# Designing a minibinder against a PadR-family protein

The target is a transcription regulator PadR N-terminal domain-containing protein from Balneolaceae.

Target sequence: MKLLTRTEEFILLAVWKLRDDAYSIPIQEKLNEITDKDWSLGGIYMPLERLEKRGFLKSQLSDSTPERGGRQKRIYSLTPSGKEALHHAYEVQQAIWQGVPQLLFGGN

Starting binder sequence: NNEEEEEEEANEPFDPELAAGLAKRMYELYEEEGIDNVLQFISGVSPRSKHYPPLLGVALRLLALDARRRAAAQ

The predicted pose of the binder on its target:
């Protein structure tokens, strides 16, 4: 299994965190929160399309909530393969970070 | 966001299905959120990507459409 890029990992996590509200603007806002940087919609949509084509995401048009004026939004969700890819990335992160936070805090 | 990702995009061969999907996303984004978000979309696509020229064309068509709609609304 090829490792997710950092961008791909962040996008899949943002989609998961957003549940039923994972469309363009909330995904952008979530990524900005997580990474403390400004993401462009172009920088988000390119990997979204690639991840969907690879089968890690799926999407469908859904009616928007009344607060969005009733306009349809394309809602993304993780597939089982996308969740598996995130799990693998999480395992690698745990291995890389093993011991590091404890050393940083000094045990007291 | 880094040079590694931009270089990967520049070296990626043209994929007509990816281009068509992104074009569809741009039209949907225009109807959902308006022209400013389409411009934000295209500003974030690397000009070195083989997908940039057709996507820029979509952005320009949407700009023209938006200008006509604004003129008709006045």
């Amino acid at each position: 299994m090829k490792l997710l890029t950092r961008t791909e990992e962040f996008i899949l996590l943002a989609v998961w965190k957003l549940r039923d509200d994972a469309y363009s603007i909330p995904i952008q806002e979530k990524l900005n929160e997580i990474t403390d940087k400004d993401w462009s919609l172009g920088g988000i949509y390119m990997p979204l399309e690639r991840l969907e084509k690879r089968g890690f995401l799926k999407s469908q048009l859904s009616d928007s909530t009344p607060e969005r004026g009733g306009r349809q939004k394309r809602i993304y969700s993780l597939t089982p393969s996308g969740k598996e890819a995130l799990h693998h990335a999480y395992e690698v992160q745990q291995a890389i970070w093993q011991g590091v936070p404890q050393l940083l805090f000094g045990g007291n | 966001n880094n040079e590694e990702e931009e270089e990967e995009e520049a070296n990626e061969p043209f994929d007509p299905e990816l281009a068509a999907g992104l074009a569809k996303r741009m039209y949907e984004l225009y109807e959902e959120e308006g022209i400013d978000n389409v411009l934000q979309f295209i500003s974030g696509v690397s000009p070195r990507s083989k997908h940039y020229p057709p996507l820029l064309g979509v952005a320009l068509r949407l700009l023209a459409l938006d200008a006509r709609r604004r003129a008709a609304a006045q």

The structures and outcomes described here are computed predictions, plausible but untested by experiment.

## 1. E32S

With E32S, the binder is predicted to bind much more tightly than the starting design. Glu32, in its second helix, lies against target Lys73 and hydrogen-bonds to the backbone of target Arg74. Serine gives up both contacts but keeps a backbone hydrogen bond to Lys73, while binder Leu29 gains contact with target Tyr45. A smaller side chain may let the helix settle better. This becomes the working design.

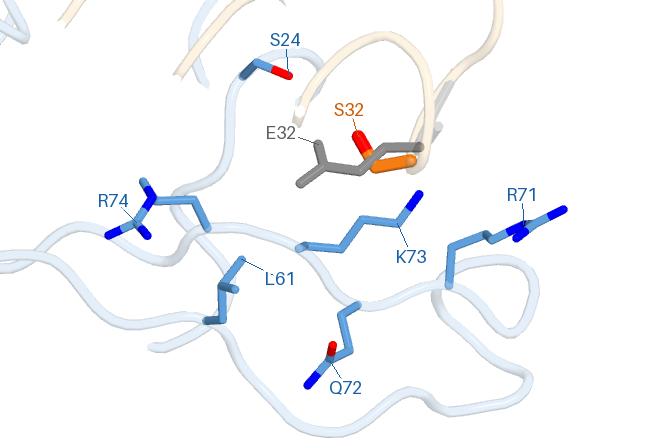
E32S near target Gln72, Lys73 and Arg74, with the old side chain in gray, the new one in orange and target residues in blue. Throughout, dashed lines are the polar contacts of just the one model drawn; only those that persist from model to model count as bonds in the text.

## 2. G21K, E33L and N37R

Together, G21K, E33L and N37R are predicted to make the binder bind more weakly. Its new Lys21 forms salt bridges with target Glu49 and Glu52, and its Arg37 reaches target Ile25 as well as Leu41. However, leucine at binder position 33 cannot keep the salt bridge to target Lys73, and binder Leu29 leaves target Tyr45. The losses may outweigh the gains, and the set is dropped.

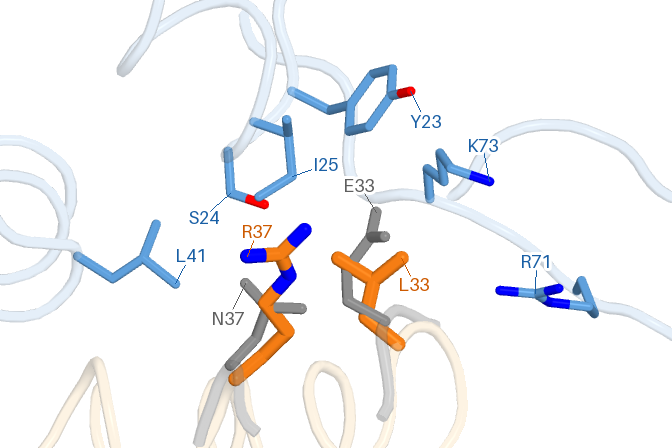
E33L and N37R beside target Ile25, Leu41 and Lys73.

## 3. E28N

E28N is predicted to bind far more weakly. Glu28, in the binder's second helix, rests against target Arg74 and pairs with its positive charge. Asparagine is shorter and neutral, so losing that salt bridge is a likely cause, though the mutant has no reliable modelled placement to inspect. Glu28 stays.

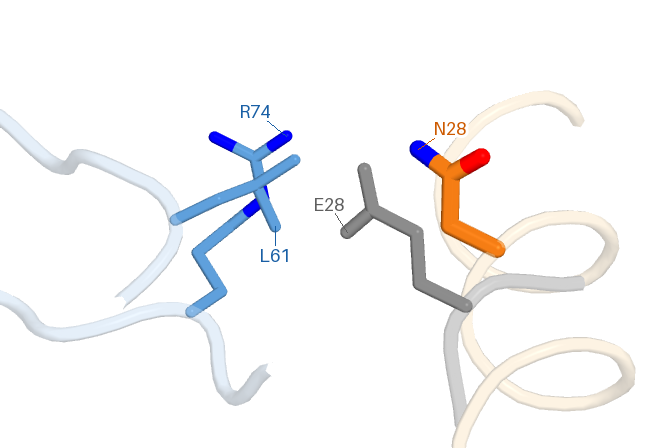
E28N with target Leu61 and Arg74.

## 4. L22R

Predicted binding becomes much weaker with L22R. Leu22, also in the second helix, nestles against target Tyr45, Met46 and Glu49. Arginine pairs with Glu49 but loses Tyr45, and the binder shifts, breaking its salt bridges to target Arg50 and Lys53. This spot seems to need a nonpolar side chain, so the leucine is kept.

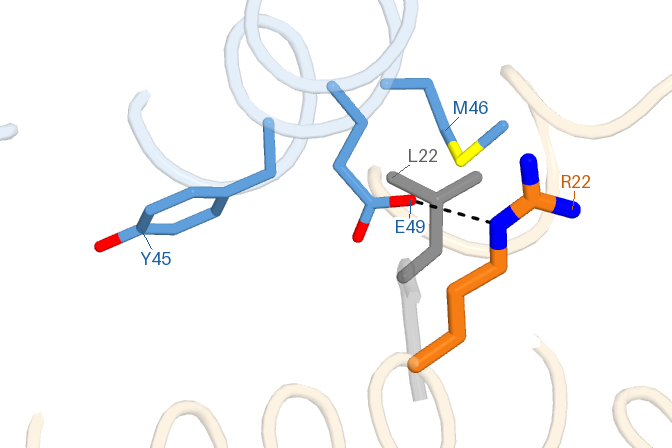
L22R among target Tyr45, Met46 and Glu49.

## 5. S32Y

The S32Y design is expected to bind far more weakly than the working design. The tyrosine leans on target Gln72, but the backbone hydrogen bond to target Lys73 disappears and binder Glu33 comes away from target Ile25. Both glutamate and tyrosine fare worse than serine here, which suggests that space is limited. Ser32 remains.

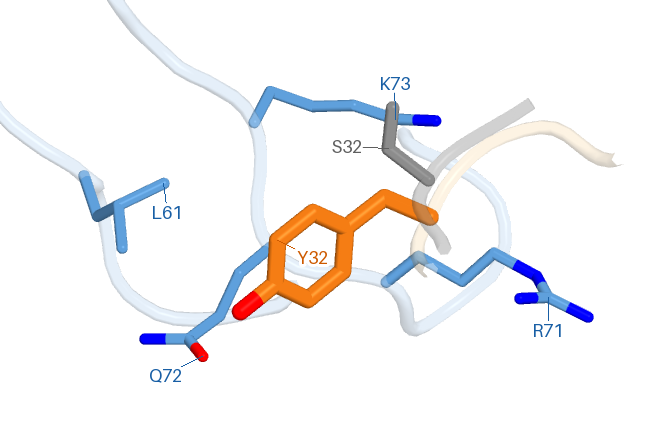
S32Y next to target Arg71, Gln72 and Lys73.

## 6. Q40N

Q40N gives a binder that is predicted to bind more tightly. Gln40, in its third helix, hydrogen-bonds to target Gln28 and touches target Leu41. Asparagine does the same and adds a hydrogen bond to the Leu41 backbone, probably because a side chain one carbon shorter places the amide better. The working design takes on Q40N.

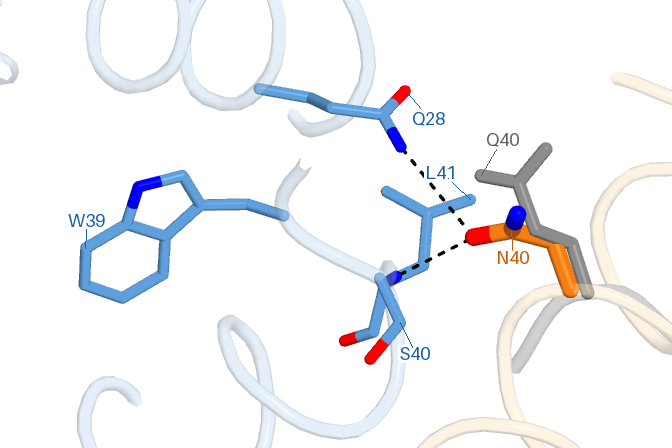
Q40N with target Gln28, Ser40 and Leu41.

## 7. N37E, N40K and G44D

Combining N37E, N40K and G44D in the third helix is predicted to weaken binding sharply. The binder's Asp44 gains a hydrogen bond to target Ser40, but its Glu37 only grazes target Leu41, and its Lys40 keeps none of the asparagine's contacts. Binder Leu29 also lets go of Leu41. Uncovering this nonpolar side chain may be the main cost, though no single mutation can be blamed. None is kept.

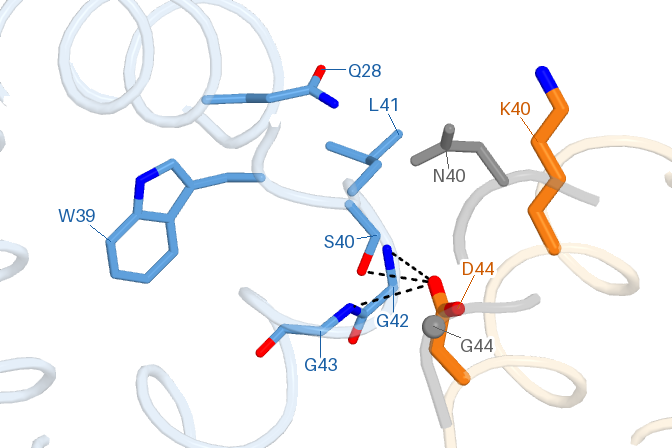
G44D and N40K near target Gln28, Ser40, Leu41 and Gly42.

## 8. E9Q, L18M and F41M

With E9Q, L18M and F41M, the binder is predicted to bind more tightly. In its first helix, Glu9 has no lasting contact, whereas Gln9 lies against target Met46. Nearby, binder Asn2 gains a hydrogen bond to target Thr7, and binder Glu4 gains one to the backbone of target Arg6.

Binder Met18 covers target Met46, Glu49 and Arg50, as leucine does. Binder Met41 keeps the phenylalanine's contacts with target Leu41 and Tyr45 and its backbone hydrogen bond to Gly42, although binder Ser32 loses its bond to target Lys73. A better-seated first helix could explain the gain, but the credit belongs to the set. All three mutations enter the working design.

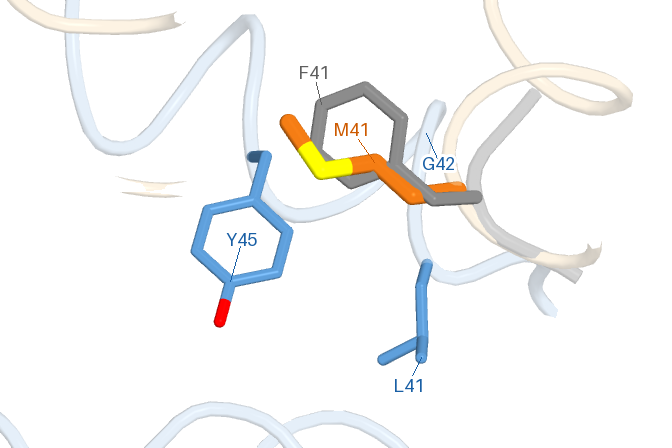
F41M against target Leu41, Gly42 and Tyr45.

## 9. E12Y

E12Y leaves predicted binding about the same. Glu12, in the loop after the binder's first helix, forms a salt bridge with target Arg50, and tyrosine lies against that arginine instead. Aromatic rings pair well with arginine, so one interaction may simply replace the other. The working design keeps Glu12.

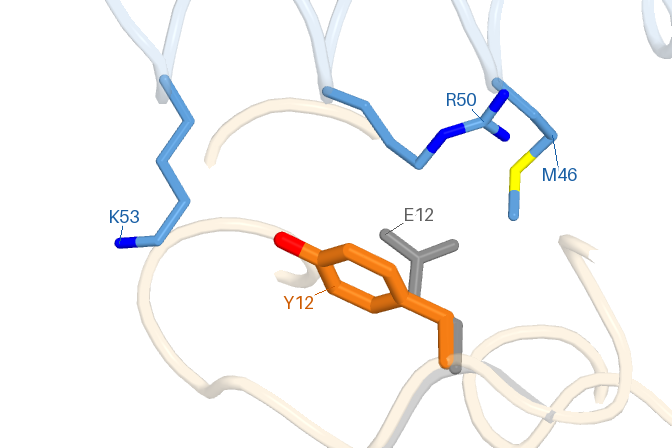
E12Y near target Met46, Arg50 and Lys53.

## 10. M41F

Restoring phenylalanine with M41F makes little difference to predicted binding. The ring covers target Gly42 and Tyr45, where methionine covers Leu41 and Tyr45, and the backbone hydrogen bond to Gly42 persists. Either large nonpolar residue seems to serve, which suggests that the gain in design 8 owes more to E9Q, L18M or both. Met41 stays.

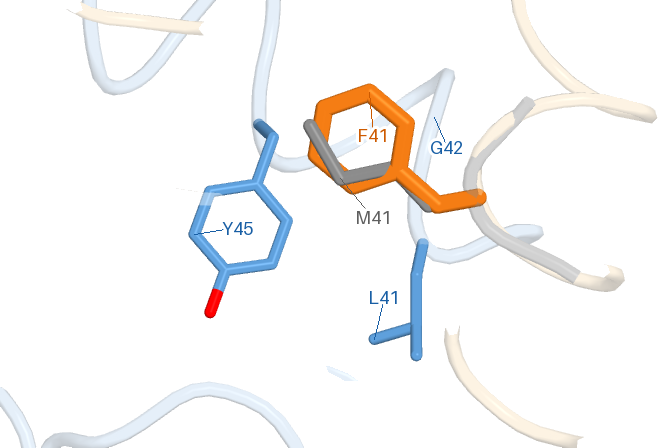
M41F beside target Leu41, Gly42 and Tyr45.

## 11. Q9I

The binder is predicted to bind more weakly with Q9I. Although isoleucine is nonpolar, it does not keep the glutamine's contact with target Met46, and binder Asn2 and Glu4 detach from target Thr7 and Arg6. Glutamate also misses Met46, so this position may call for a side chain that is both long and neutral. Gln9 is retained.

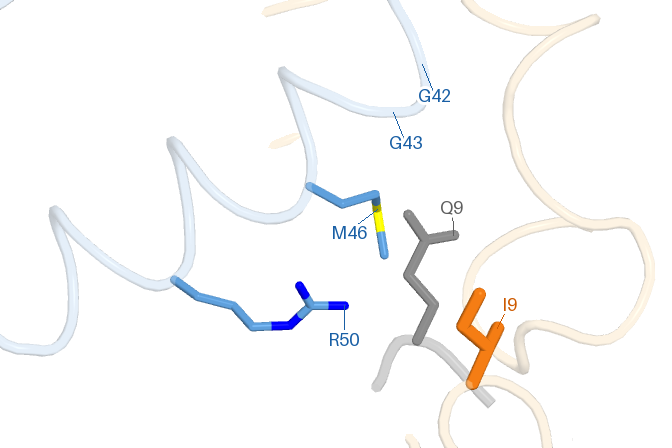
Q9I with target Gly43, Met46 and Arg50.

## 12. E5I, K24F and E33D

As a group, E5I, K24F and E33D are predicted to bind more weakly. Binder Glu5 touches target Pro47 and pairs with Arg50; isoleucine meets target Trp39 instead, and the binder's N-terminal contacts with target Arg6 and Thr7 vanish. Binder Phe24 removes a positive charge near target Arg74 but scarcely reaches it, while binder Asp33 preserves the contacts with target Ile25 and Lys73. The first helix is the likeliest source of the decline, and the mutations are set aside.

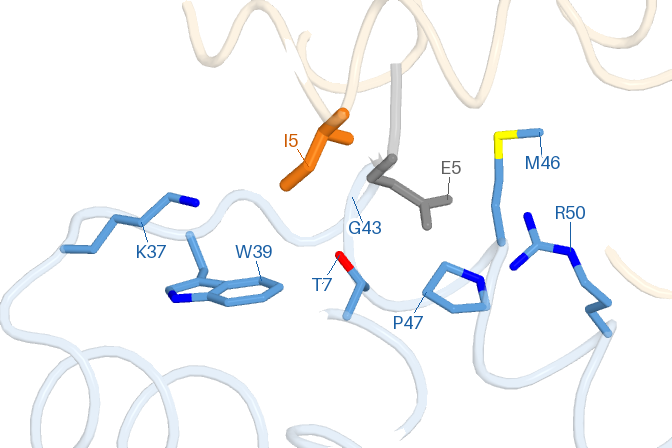
E5I near target Trp39, Pro47 and Arg50.

## 13. E17L

Predicted binding is essentially unchanged by E17L. Early in the binder's second helix, Glu17 only brushes target Lys53 in the working design, and leucine only brushes target Glu49. With so little contact either way, the side chain probably matters little. Glu17 is left in place.

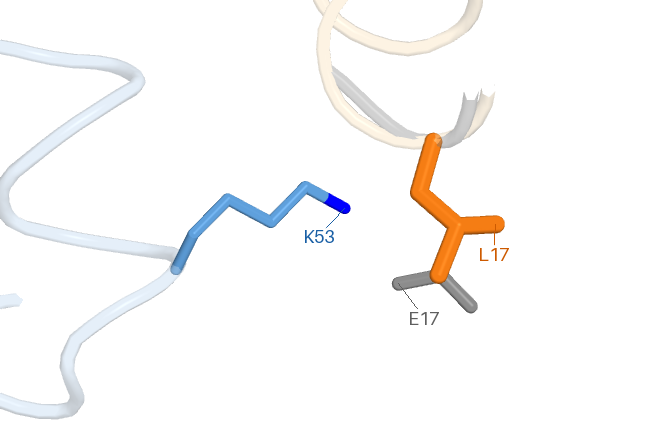
E17L with target Lys53.

## 14. N37D

N37D is predicted to bind about as tightly as the working design. In the binder's third helix, asparagine and the similarly shaped aspartate both rest on target Leu41. A negative charge thus appears tolerable here, at least on a short side chain. Asn37 stays.

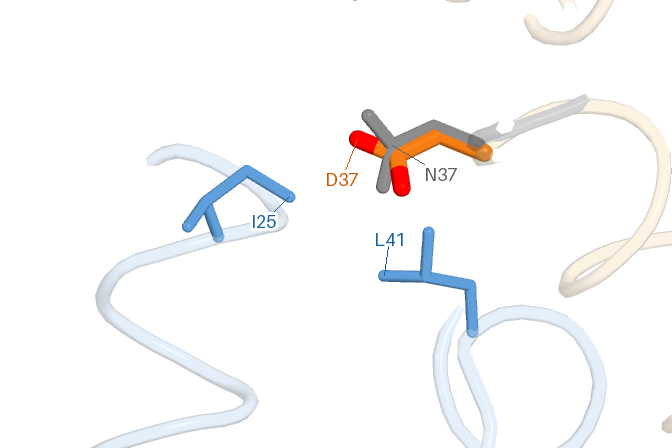
N37D beside target Ile25 and Leu41.

## 15. E8Q

E8Q has no clear effect on predicted binding. The binder's Glu8, in the first helix, pairs with target Lys2 but also sits near the target's own Glu8. Glutamine removes attraction and repulsion alike, which may cancel, and still lies against target Arg50. The glutamate is kept.

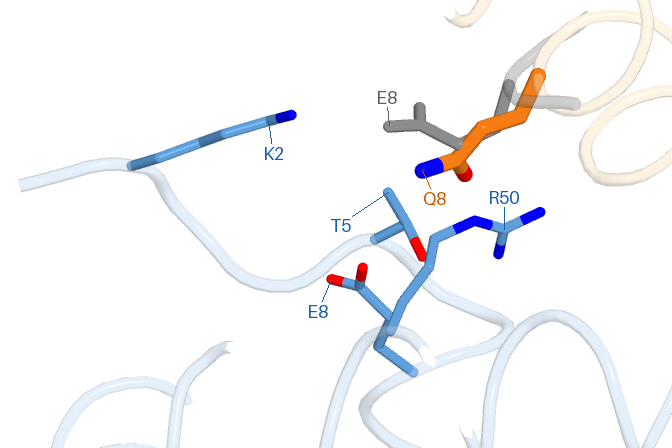
Binder mutation E8Q among target Lys2, Glu8 and Arg50.

## 16. D15N, E28Q and N40Q

The design carrying D15N, E28Q and N40Q is predicted to bind much more weakly. Neutralizing binder Asp15, in the loop before the second helix, ends its salt bridge with target Lys53. Binder Gln28 trades the salt bridge to target Arg74 for a hydrogen bond. Binder Gln40 loses the hydrogen bond to the target's Leu41 backbone, and binder Leu29 also leaves Leu41. The result agrees with designs 3 and 6 but cannot separate the costs. The working design is unchanged.

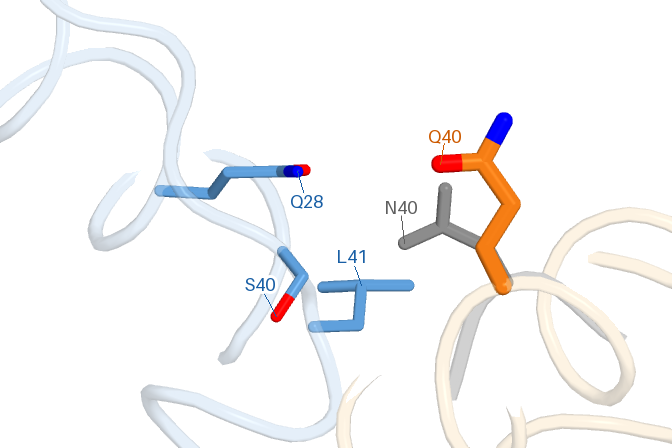
N40Q near target Gln28, Ser40 and Leu41.

## 17. M41G

M41G brings a large drop in predicted binding. The backbone hydrogen bond to target Gly42 survives, but glycine has no side chain to cover target Leu41 and Tyr45, and binder Asn40 stops resting on Leu41. Since methionine and phenylalanine both serve, nonpolar bulk is probably what counts; glycine may also loosen the helix. Met41 is kept.

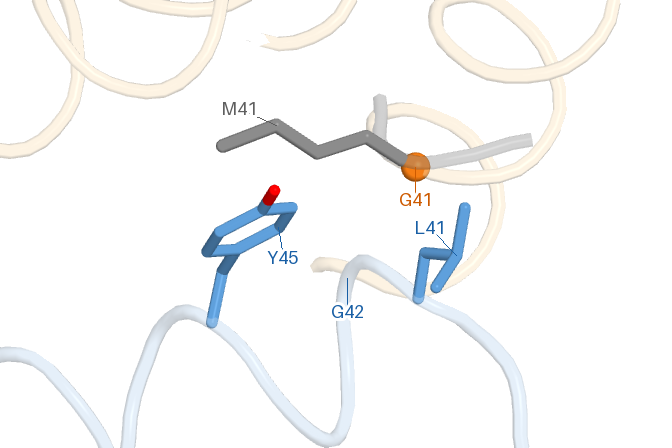
M41G with target Leu41, Gly42 and Tyr45.

## 18. E5R

With E5R, the binder is expected to bind more weakly. Arginine gives up the glutamate's contacts with target Pro47 and Arg50, whose charge it would repel, and only skims target Asp38. As with isoleucine here, the N-terminal contacts with target Arg6 and Thr7 disappear, suggesting that Glu5 helps position the first helix. Glu5 stays.

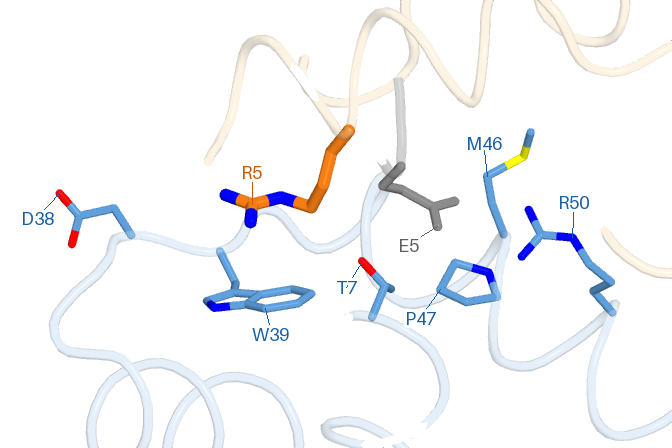
E5R near target Asp38, Pro47 and Arg50.

## What the predictions favor

The best binder overall is design 8, carrying E9Q, L18M, E32S, Q40N and F41M. It has a confidently modelled interface and is predicted to bind far more tightly than the starting design.

Final binder sequence: NNEEEEEEQANEPFDPEMAAGLAKRMYELYESEGIDNVLNMISGVSPRSKHYPPLLGVALRLLALDARRRAAAQ

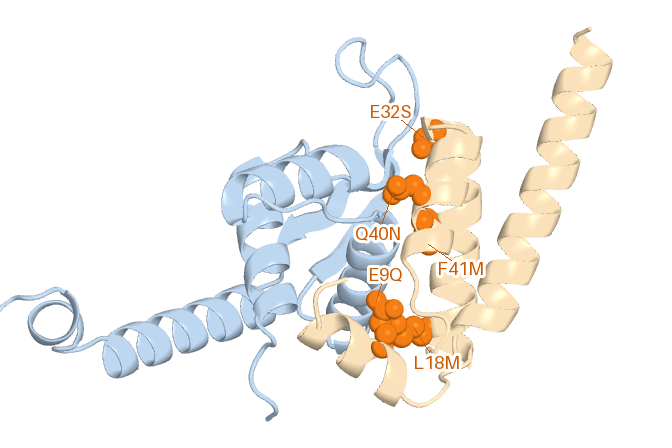
The final complex, with the target in pale blue, the binder in pale orange and the side chains that differ from the start as orange spheres.

The predictions favor nonpolar cover for the target's Leu41, Tyr45 and Met46. Binder Met18, Leu22 and Leu29 supply it, along with methionine or phenylalanine at position 41, whose backbone bonds to target Gly42. Arginine at 22 and glycine at 41 are best avoided.

Around this patch, the target's positive charges suit acidic binder residues. The clearest case is Glu28 facing target Arg74, followed by Glu5 facing Arg50. Binder Asp15 and Glu33 pair with target Lys53 and Lys73, though they are changed only alongside other mutations. Binder positions 8, 12, 17 and 37 tolerate the single substitutions tried.

Elsewhere, the predictions favor a close fit: a small serine at binder position 32, a short asparagine at 40 that reaches the target's Leu41 backbone, and glutamine at 9 against target Met46. Avoid bulk at 32, longer side chains at 40, and new salt bridges that come at the expense of the central nonpolar packing.